# Fitting a minibinder to Spaetzle

The starting design is a 93-residue minibinder that lays its first strand alongside a target strand and rests its helix on the neighboring surface. Its target is the Spaetzle domain of Drosophila melanogaster protein spaetzle.

Target sequence: FLCRSIRKLVYPKKGLRADDTWQLIVNNDEYKQAIQIEECEGADQPCDFAANFPQSYNPICKQHYTQQTLASIKSDGELDVVQNSFKIPSCCKCA

Starting design: SLYKLRVIRPEVSKDGNRLTLTIDAYDQESGRKVATAIVNAERTEERIEAIININFESGRTITRPSTMKRDSTDVVIILMAKVLDIVQAELNN

Computed backbone of the complex, before any changes:
């Protein structure tokens, strides 16, 4: 692969919604929402084998994101549990 | 579809060992109610044991047991999240 990445399983307690706001995610000992993420090891760094490319071409590794639906808690004092879409690291691409 | 749950009425017994939740579930896009759940939970010496009863607007009903540690925090949130799982699975299947 041209960009190295790490895949890991996480249990987030908060997350960034698609509108760039943070919201609490339901994750505790009795209710778990696991997500698999993939994070660049060297985001915004040159891709592997970049030295083998013409000097006018300098691709870099970019973190990509996807949306994942998770149960979250509404923050406005009401006791609501709401499904929301969260921005999740999904892959690392050379571009 | 995405859903939203709201507790209409929490009721706790005088000794604090029994909890009844009435929960409405809504389709987020339409705003329509799709189900009502009644959850009865009891704190025993060993665990919290609950029975989840969900009545869907379609007429279908679902009953599920739930258990958690006696000293669990956020019991209401845990039960709401479990109801949400059942609603989402039934309606999005």
């Amino acid at each position: 692969f041209l960009c190295r990445s790490i895949r890991k399983l996480v249990y987030p307690k908060k997350g960034l919604r698609a509108d760039d706001t943070w919201q609490l995610i339901v994750n505790n000992d009795e209710y778990k929402q696991a997500i698999q993420i993939e994070e660049c090891e060297g985001a915004d760094q040159p891709c592997d084998f970049a030295a083998n490319f013409p000097q006018s071409y300098n691709p870099i590794c970019k973190q990509h994101y996807t949306q994942q639906t998770l149960a979250s808690i509404k923050s406005d004092g009401e006791l609501d549990v709401v499904q929301n879409s969260f921005k999740i690291p999904s892959c690392c691409k050379c571009a | 579809s995405l859903y939203k749950l709201r507790v209409i009425r929490p009721e706790v017994s005088k000794d604090g060992n029994r909890l009844t939740l009435t929960i409405d579930a809504y389709d987020q896009e339409s705003g329509r109610k799709v189900a009502t759940a009644i959850v009865n939970a009891e704190r025993t010496e060993e665990r919290i044991e609950a029975i989840i009863n969900i009545n869907f607007e379609s007429g279908r009903t679902i009953t599920r047991p739930s258990t958690m540690k006696r000293d669990s925090t956020d019991v209401v949130i845990i039960l709401m999240a479990k109801v949400l799982d059942i609603v989402q699975a039934e309606l999005n299947n």

Binder Tyr3 and Leu5 form backbone hydrogen bonds with target Gln83 and Val81. The helix covers a nonpolar patch that includes target Val26, Ile73 and Leu79, and reaches the target loop carrying Glu30 and Tyr31. Below, residues belong to the binder unless marked as the target's.

All structures and outcomes here come from computational prediction, not from measurement.

## The helix face and its neighbors

Problem 1. Met80 lies against target Leu79, Asp80 and Val81, and Gln88 against target Gln83. Is M80K+Q88N predicted to help or hurt?

Solution. It hurts, leaving no reliable pose. A charge on the nonpolar patch is a plausible cause, though the trial does not separate the replacements.

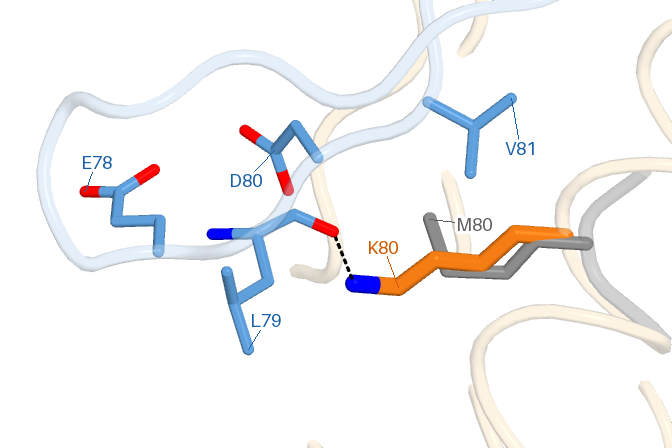
M80K near target Glu78, Leu79, Asp80 and Val81, with the old side chain gray, the new one orange and target residues blue. In every panel, a dashed line is a polar contact in that particular model; the description keeps to bonds found in a majority of the models.

Problem 2. Ala81 and Asp85 both touch target Tyr31, and Asp85 hydrogen-bonds to it. Tag the prediction for A81Y+D85N: better, worse or tie.

Solution. Worse, by far, with no dependable placement. Tyrosine may not fit where alanine sits, and neutral asparagine may weaken the hydrogen bond.

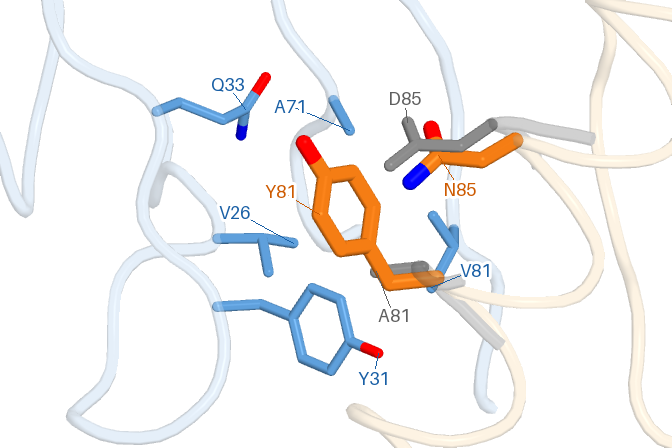
A81Y+D85N with target Val26, Tyr31, Gln33, Ala71 and Val81.

Problem 3. Met68 rests on target Glu30, Ser72 hydrogen-bonds to it, and Ala81 meets target Tyr31. Is M68D+S72R+A81F predicted to be the better binder?

Solution. No, predicted far worse, and its contacts are uncertain. Another ring at position 81 suggests crowding, although Asp68 could also repel target Glu30.

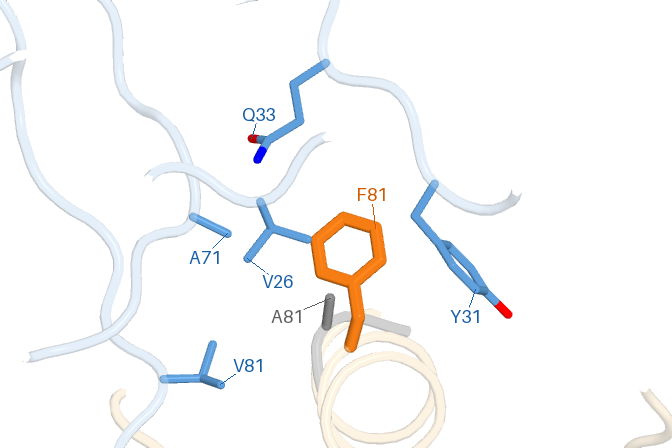
A81F with target Val26, Tyr31, Gln33, Ala71 and Val81.

Problem 4. Leu5 pairs its backbone with target Val81, while Ile77 nestles among target Val26, Ile73 and Leu79. What is the predicted verdict on L5R+I77M?

Solution. Strongly detrimental, without a trustworthy pose. Arginine may bring charge into nonpolar surroundings, or methionine may fit the patch less well than branched isoleucine.

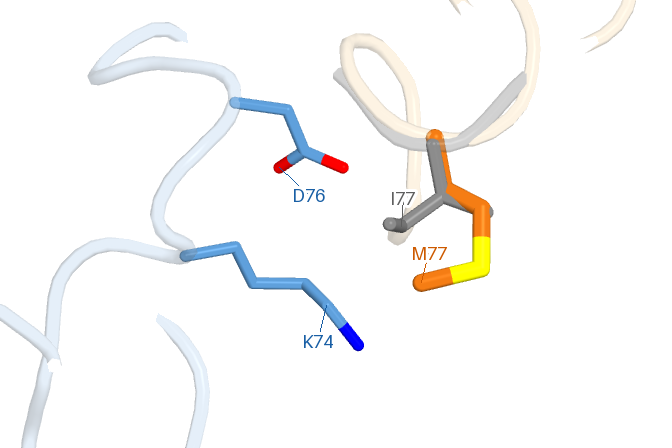
I77M with target Lys74 and Asp76, the old binder laid onto the new pose.

Problem 5. Met80 covers target Leu79, Asp80 and Val81, and Ala81 touches target Tyr31. Should we expect M80Y+A81V to help or hurt?

Solution. It hurts badly in the prediction, and the docking is unclear. Both replacements add bulk, which may hold the helix off the target.

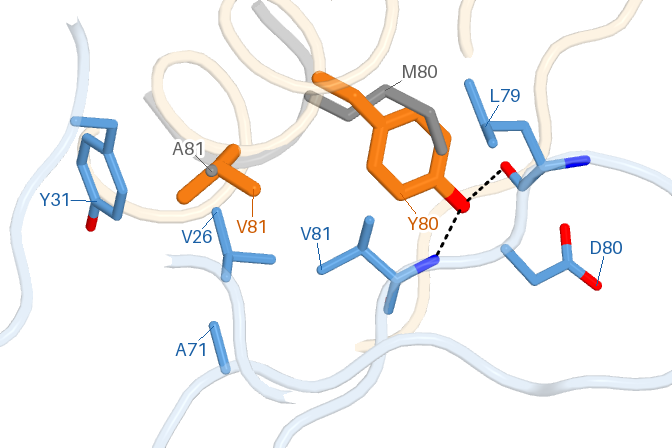
M80Y+A81V with target Val26, Tyr31, Ala71, Leu79, Asp80 and Val81.

## The paired strands

Problem 6. Leu5 bonds to the backbone of target Val81, and Ser72 hydrogen-bonds to target Glu30. Tag the prediction for L5I+S72A: better, worse or tie.

Solution. Better, and both replacements carry forward. Ile5 keeps the backbone bond, while Ala72 only grazes target Glu30. Elsewhere, Arg6, Lys69 and Ile77 gain packing against target Glu78, Glu30 and Val81, respectively, and Lys4 loses its salt bridge to target Asp80. Closer packing may outweigh the lost polar contacts.

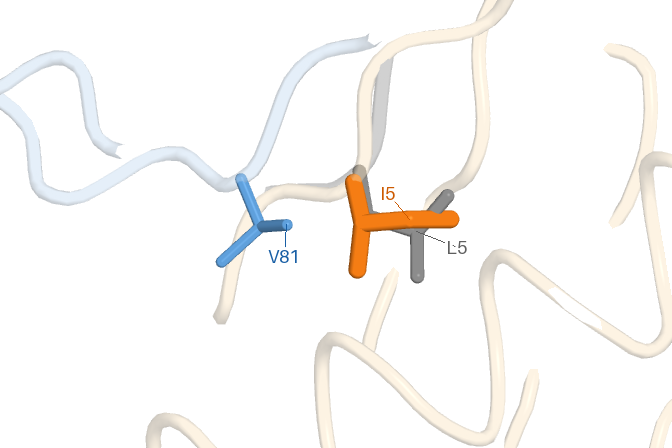
L5I beside target Val81.

Problem 7. Ile5 pairs with target Val81, and Pro10 has no steady target contact. Is I5M+P10R predicted to bind better than the best design so far?

Solution. Yes, predicted better, so both are kept. Met5 retains the backbone bond, and Arg10 brushes target Leu79. Val7 gains a backbone bond to target Leu79, extending the pairing, and Leu84 trades target Ala71 for target Val81. Proline fits strands poorly, so its removal may help, but methionine could contribute too.

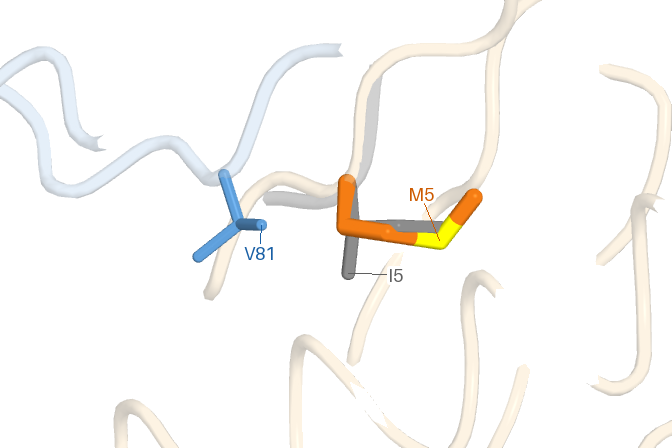
I5M beside target Val81.

Problem 8. Tyr3 bonds through its backbone to target Gln83, Lys4 lies on target Asp80 and Val82, and Gln88 skims target Gln83. Predicted verdict on Y3F+K4R+Q88K?

Solution. Neutral, so none is kept. Phe3 and Lys88 repeat the old contacts. Arg4 forms a salt bridge with target Asp80 but approaches positively charged target Lys74, so attraction and repulsion may cancel.

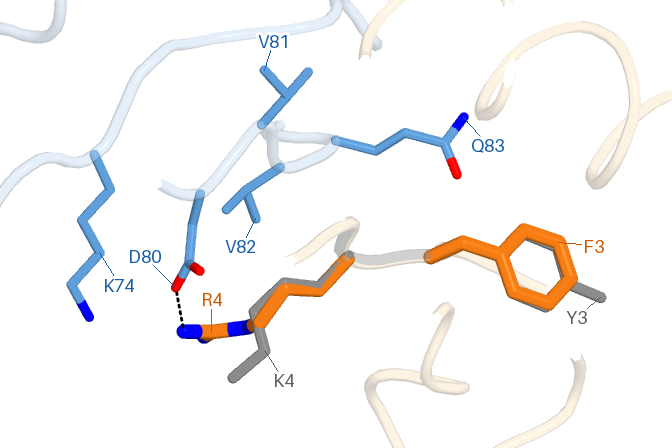
Y3F+K4R with target Lys74, Asp80, Val81, Val82 and Gln83.

## The nonpolar patch

Problem 9. Lys69 touches target Glu30 and bonds to it through the backbone. Ile77 contacts target Val26, Ile73, Leu79 and Val81, and Met80 spans target Leu79 to Val81. Is K69H+I77W+M80R predicted to help or hurt?

Solution. It hurts greatly, and no convincing pose emerges. A large ring and a charge probably suit this patch poorly, though His69 cannot be cleared of blame.

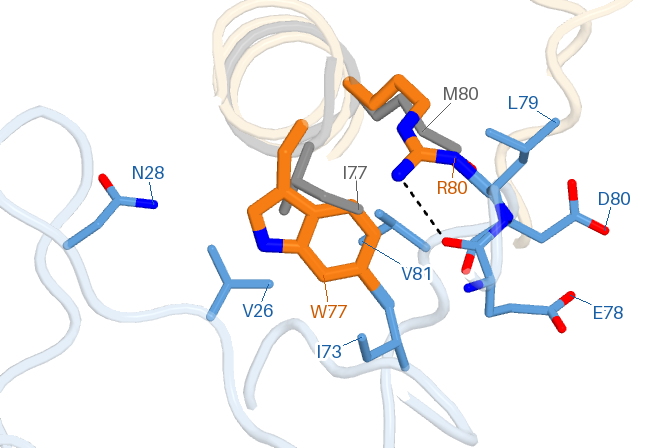
I77W+M80R with target residues including Val26, Ile73, Leu79 and Val81.

Problem 10. Gln28 hydrogen-bonds to the backbone of target Gln83, Val76 grazes target Leu79, and Ile77 sits among target Val26, Ile73, Leu79 and Val81. Tag the prediction for Q28Y+V76M+I77F: better, worse or tie.

Solution. Worse. Tyr28 leans on target Val82 and Met76 on target Leu79, but Phe77 reaches only target Ile73 and Leu79. Val7 loses its backbone bond to target Leu79, and Met80 its contact there. The larger side chains may disturb how the helix sits.

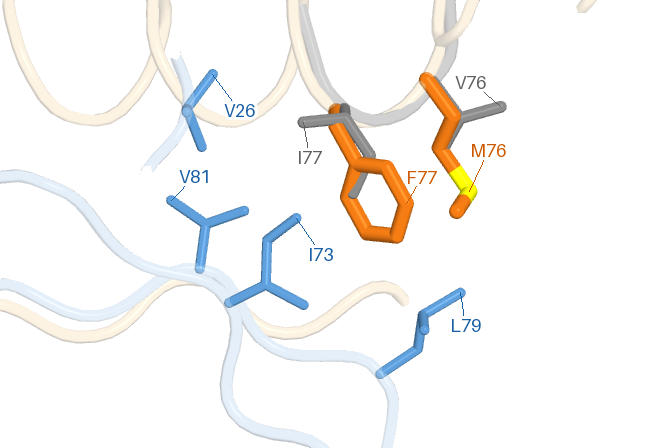
V76M+I77F with target Val26, Ile73, Leu79 and Val81.

## Along the target strand

Problem 11. Lys4 rests on target Asp80 and Val82, and Gln28 bonds to the backbone of target Gln83. Is K4R+Q28L predicted to be the better binder?

Solution. No, predicted comparable, and it is set aside. Arg4 keeps the packing but again nears target Lys74. Leu28 exchanges the hydrogen bond for contact with target Val82, and Val7 loses its backbone bond. Gains and losses seem to balance.

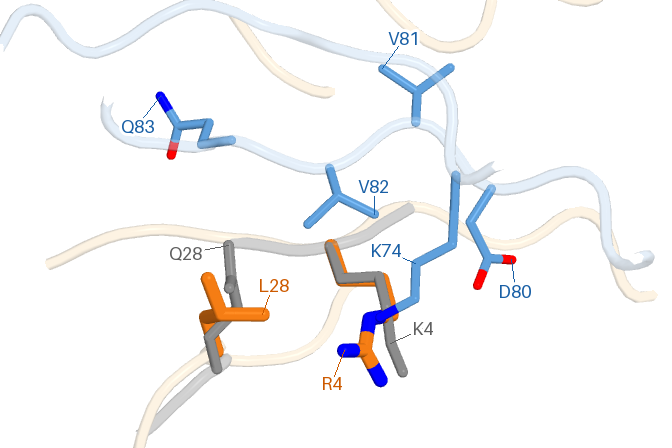
K4R+Q28L with target Lys74, Asp80, Val81, Val82 and Gln83.

Problem 12. Met5 pairs with target Val81, Arg6 forms salt bridges with target Glu78 and Asp80, and Leu84 touches target Val81 and Gln83. Predicted verdict on M5N+R6K+L84H?

Solution. Severely detrimental, with no reliable contacts to read. Polar side chains at positions 5 and 84 may spoil nonpolar packing, and lysine may span the two acids less well than arginine.

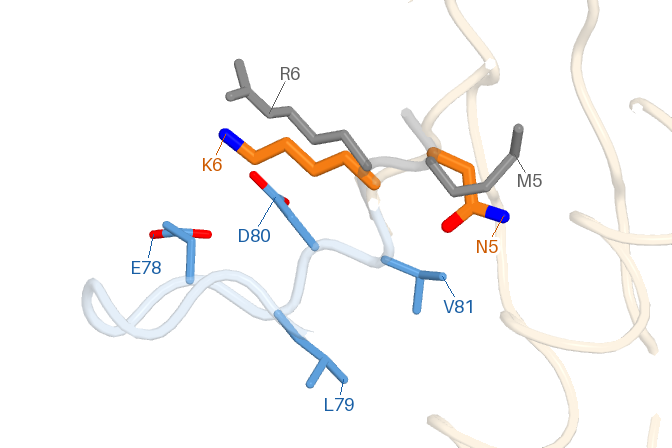
M5N+R6K with target Glu78, Leu79, Asp80 and Val81.

Problem 13. Tyr3 pairs with target Gln83, and Met80 covers target Leu79, Asp80 and Val81. Is Y3F+M80V predicted to help or hurt?

Solution. Neither, so the best design so far stands. Phe3 preserves the backbone bonds, while Val80 reaches only target Val81. Val7 gains contacts with target Leu79 and Asp80, as Arg6 loses its salt bridge to the latter. Position 80 apparently tolerates a smaller nonpolar residue.

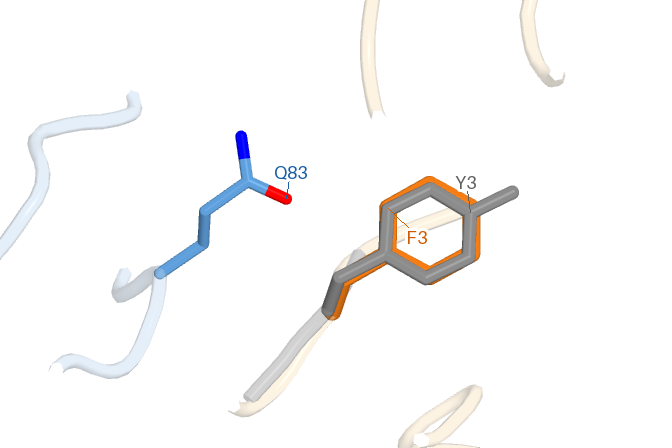
Y3F beside target Gln83.

## The target loop

Problem 14. Gln28 bonds to the backbone of target Gln83, Ile78 lies against target Asn28 and Glu30, and Gln88 skims target Gln83. Tag the prediction for Q28L+I78T+Q88K: better, worse or tie.

Solution. Better, and all three carry forward. Leu28 meets target Val82, and Lys88 still only skims target Gln83. Thr78 hydrogen-bonds to target Asn28 and touches target Glu30, against which Ala72 now settles. A hydroxyl plausibly suits this polar loop, but no replacement can claim the gain alone.

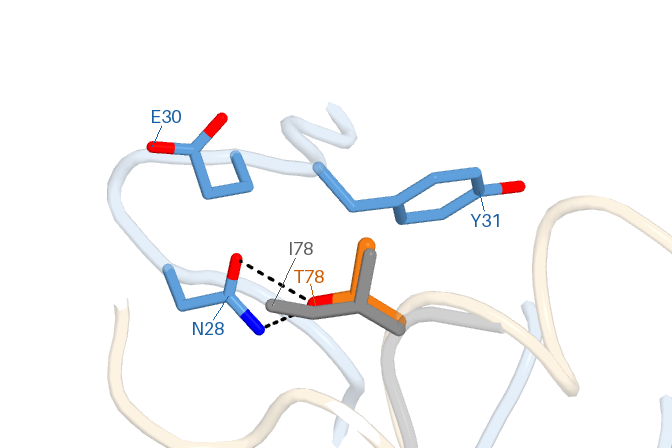
I78T with target Asn28, Glu30 and Tyr31.

Problem 15. Lys69 and Thr78 both touch target Glu30; Lys69 also bonds to it through the backbone, while Thr78 bonds to target Asn28. Is K69S+T78I predicted to be the better binder?

Solution. No, predicted comparable, so neither is kept. Ser69 retains the backbone bond without the packing, and Ile78 rests on target Asn28 and Glu30. Unless serine compensates, threonine's hydrogen bond seems dispensable, so the contacts leave the previous gain partly unexplained.

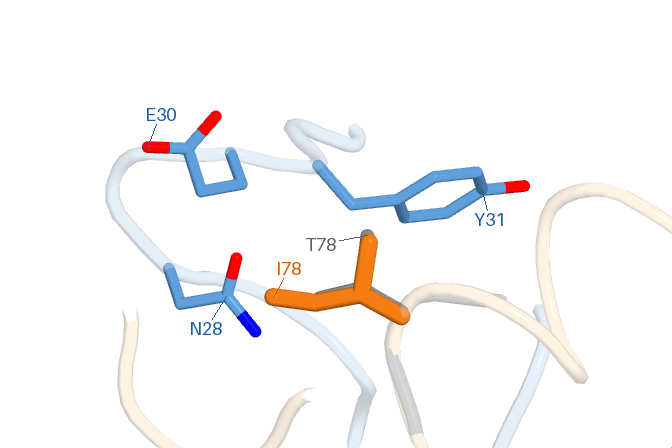
T78I with target Asn28, Glu30 and Tyr31.

## The whole interface

The overall best comes from trial 14. It carries L5M+P10R+Q28L+S72A+I78T+Q88K and is predicted to be far better than the start, with a confidently modelled interface.

Final design: SLYKMRVIRREVSKDGNRLTLTIDAYDLESGRKVATAIVNAERTEERIEAIININFESGRTITRPSTMKRDATDVVITLMAKVLDIVKAELNN

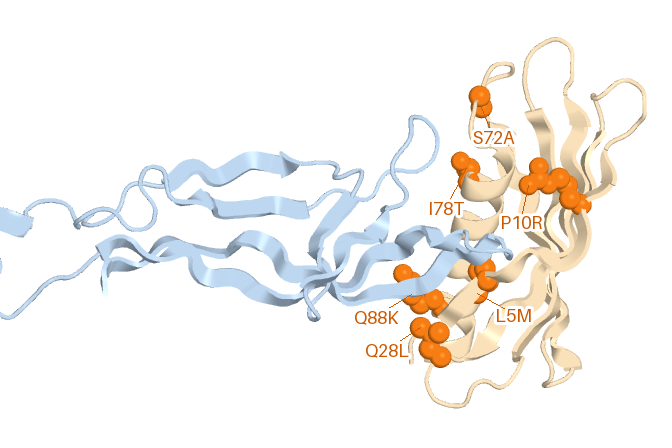
The final complex, with the target pale blue, the binder pale orange and side chains that differ from the start as orange spheres.

The predictions favor a strand whose positions 3, 5 and 7 pair with target Gln83, Val81 and Leu79. Position 3 accepts tyrosine or phenylalanine, position 5 suits a nonpolar residue such as methionine, and Arg6 complements target Glu78 and Asp80.

On the helix, they favor isoleucine at 77, methionine or valine at 80, small Ala81, nonpolar Leu84, and Asp85 bonded to target Tyr31. Positions 69 and 78, facing the target loop, appear more forgiving.

The changes to avoid, all inferred from combined replacements, are anything larger than alanine at 81, aromatic rings at 77 or 80, positive charge at 80, and polar or charged side chains at 5.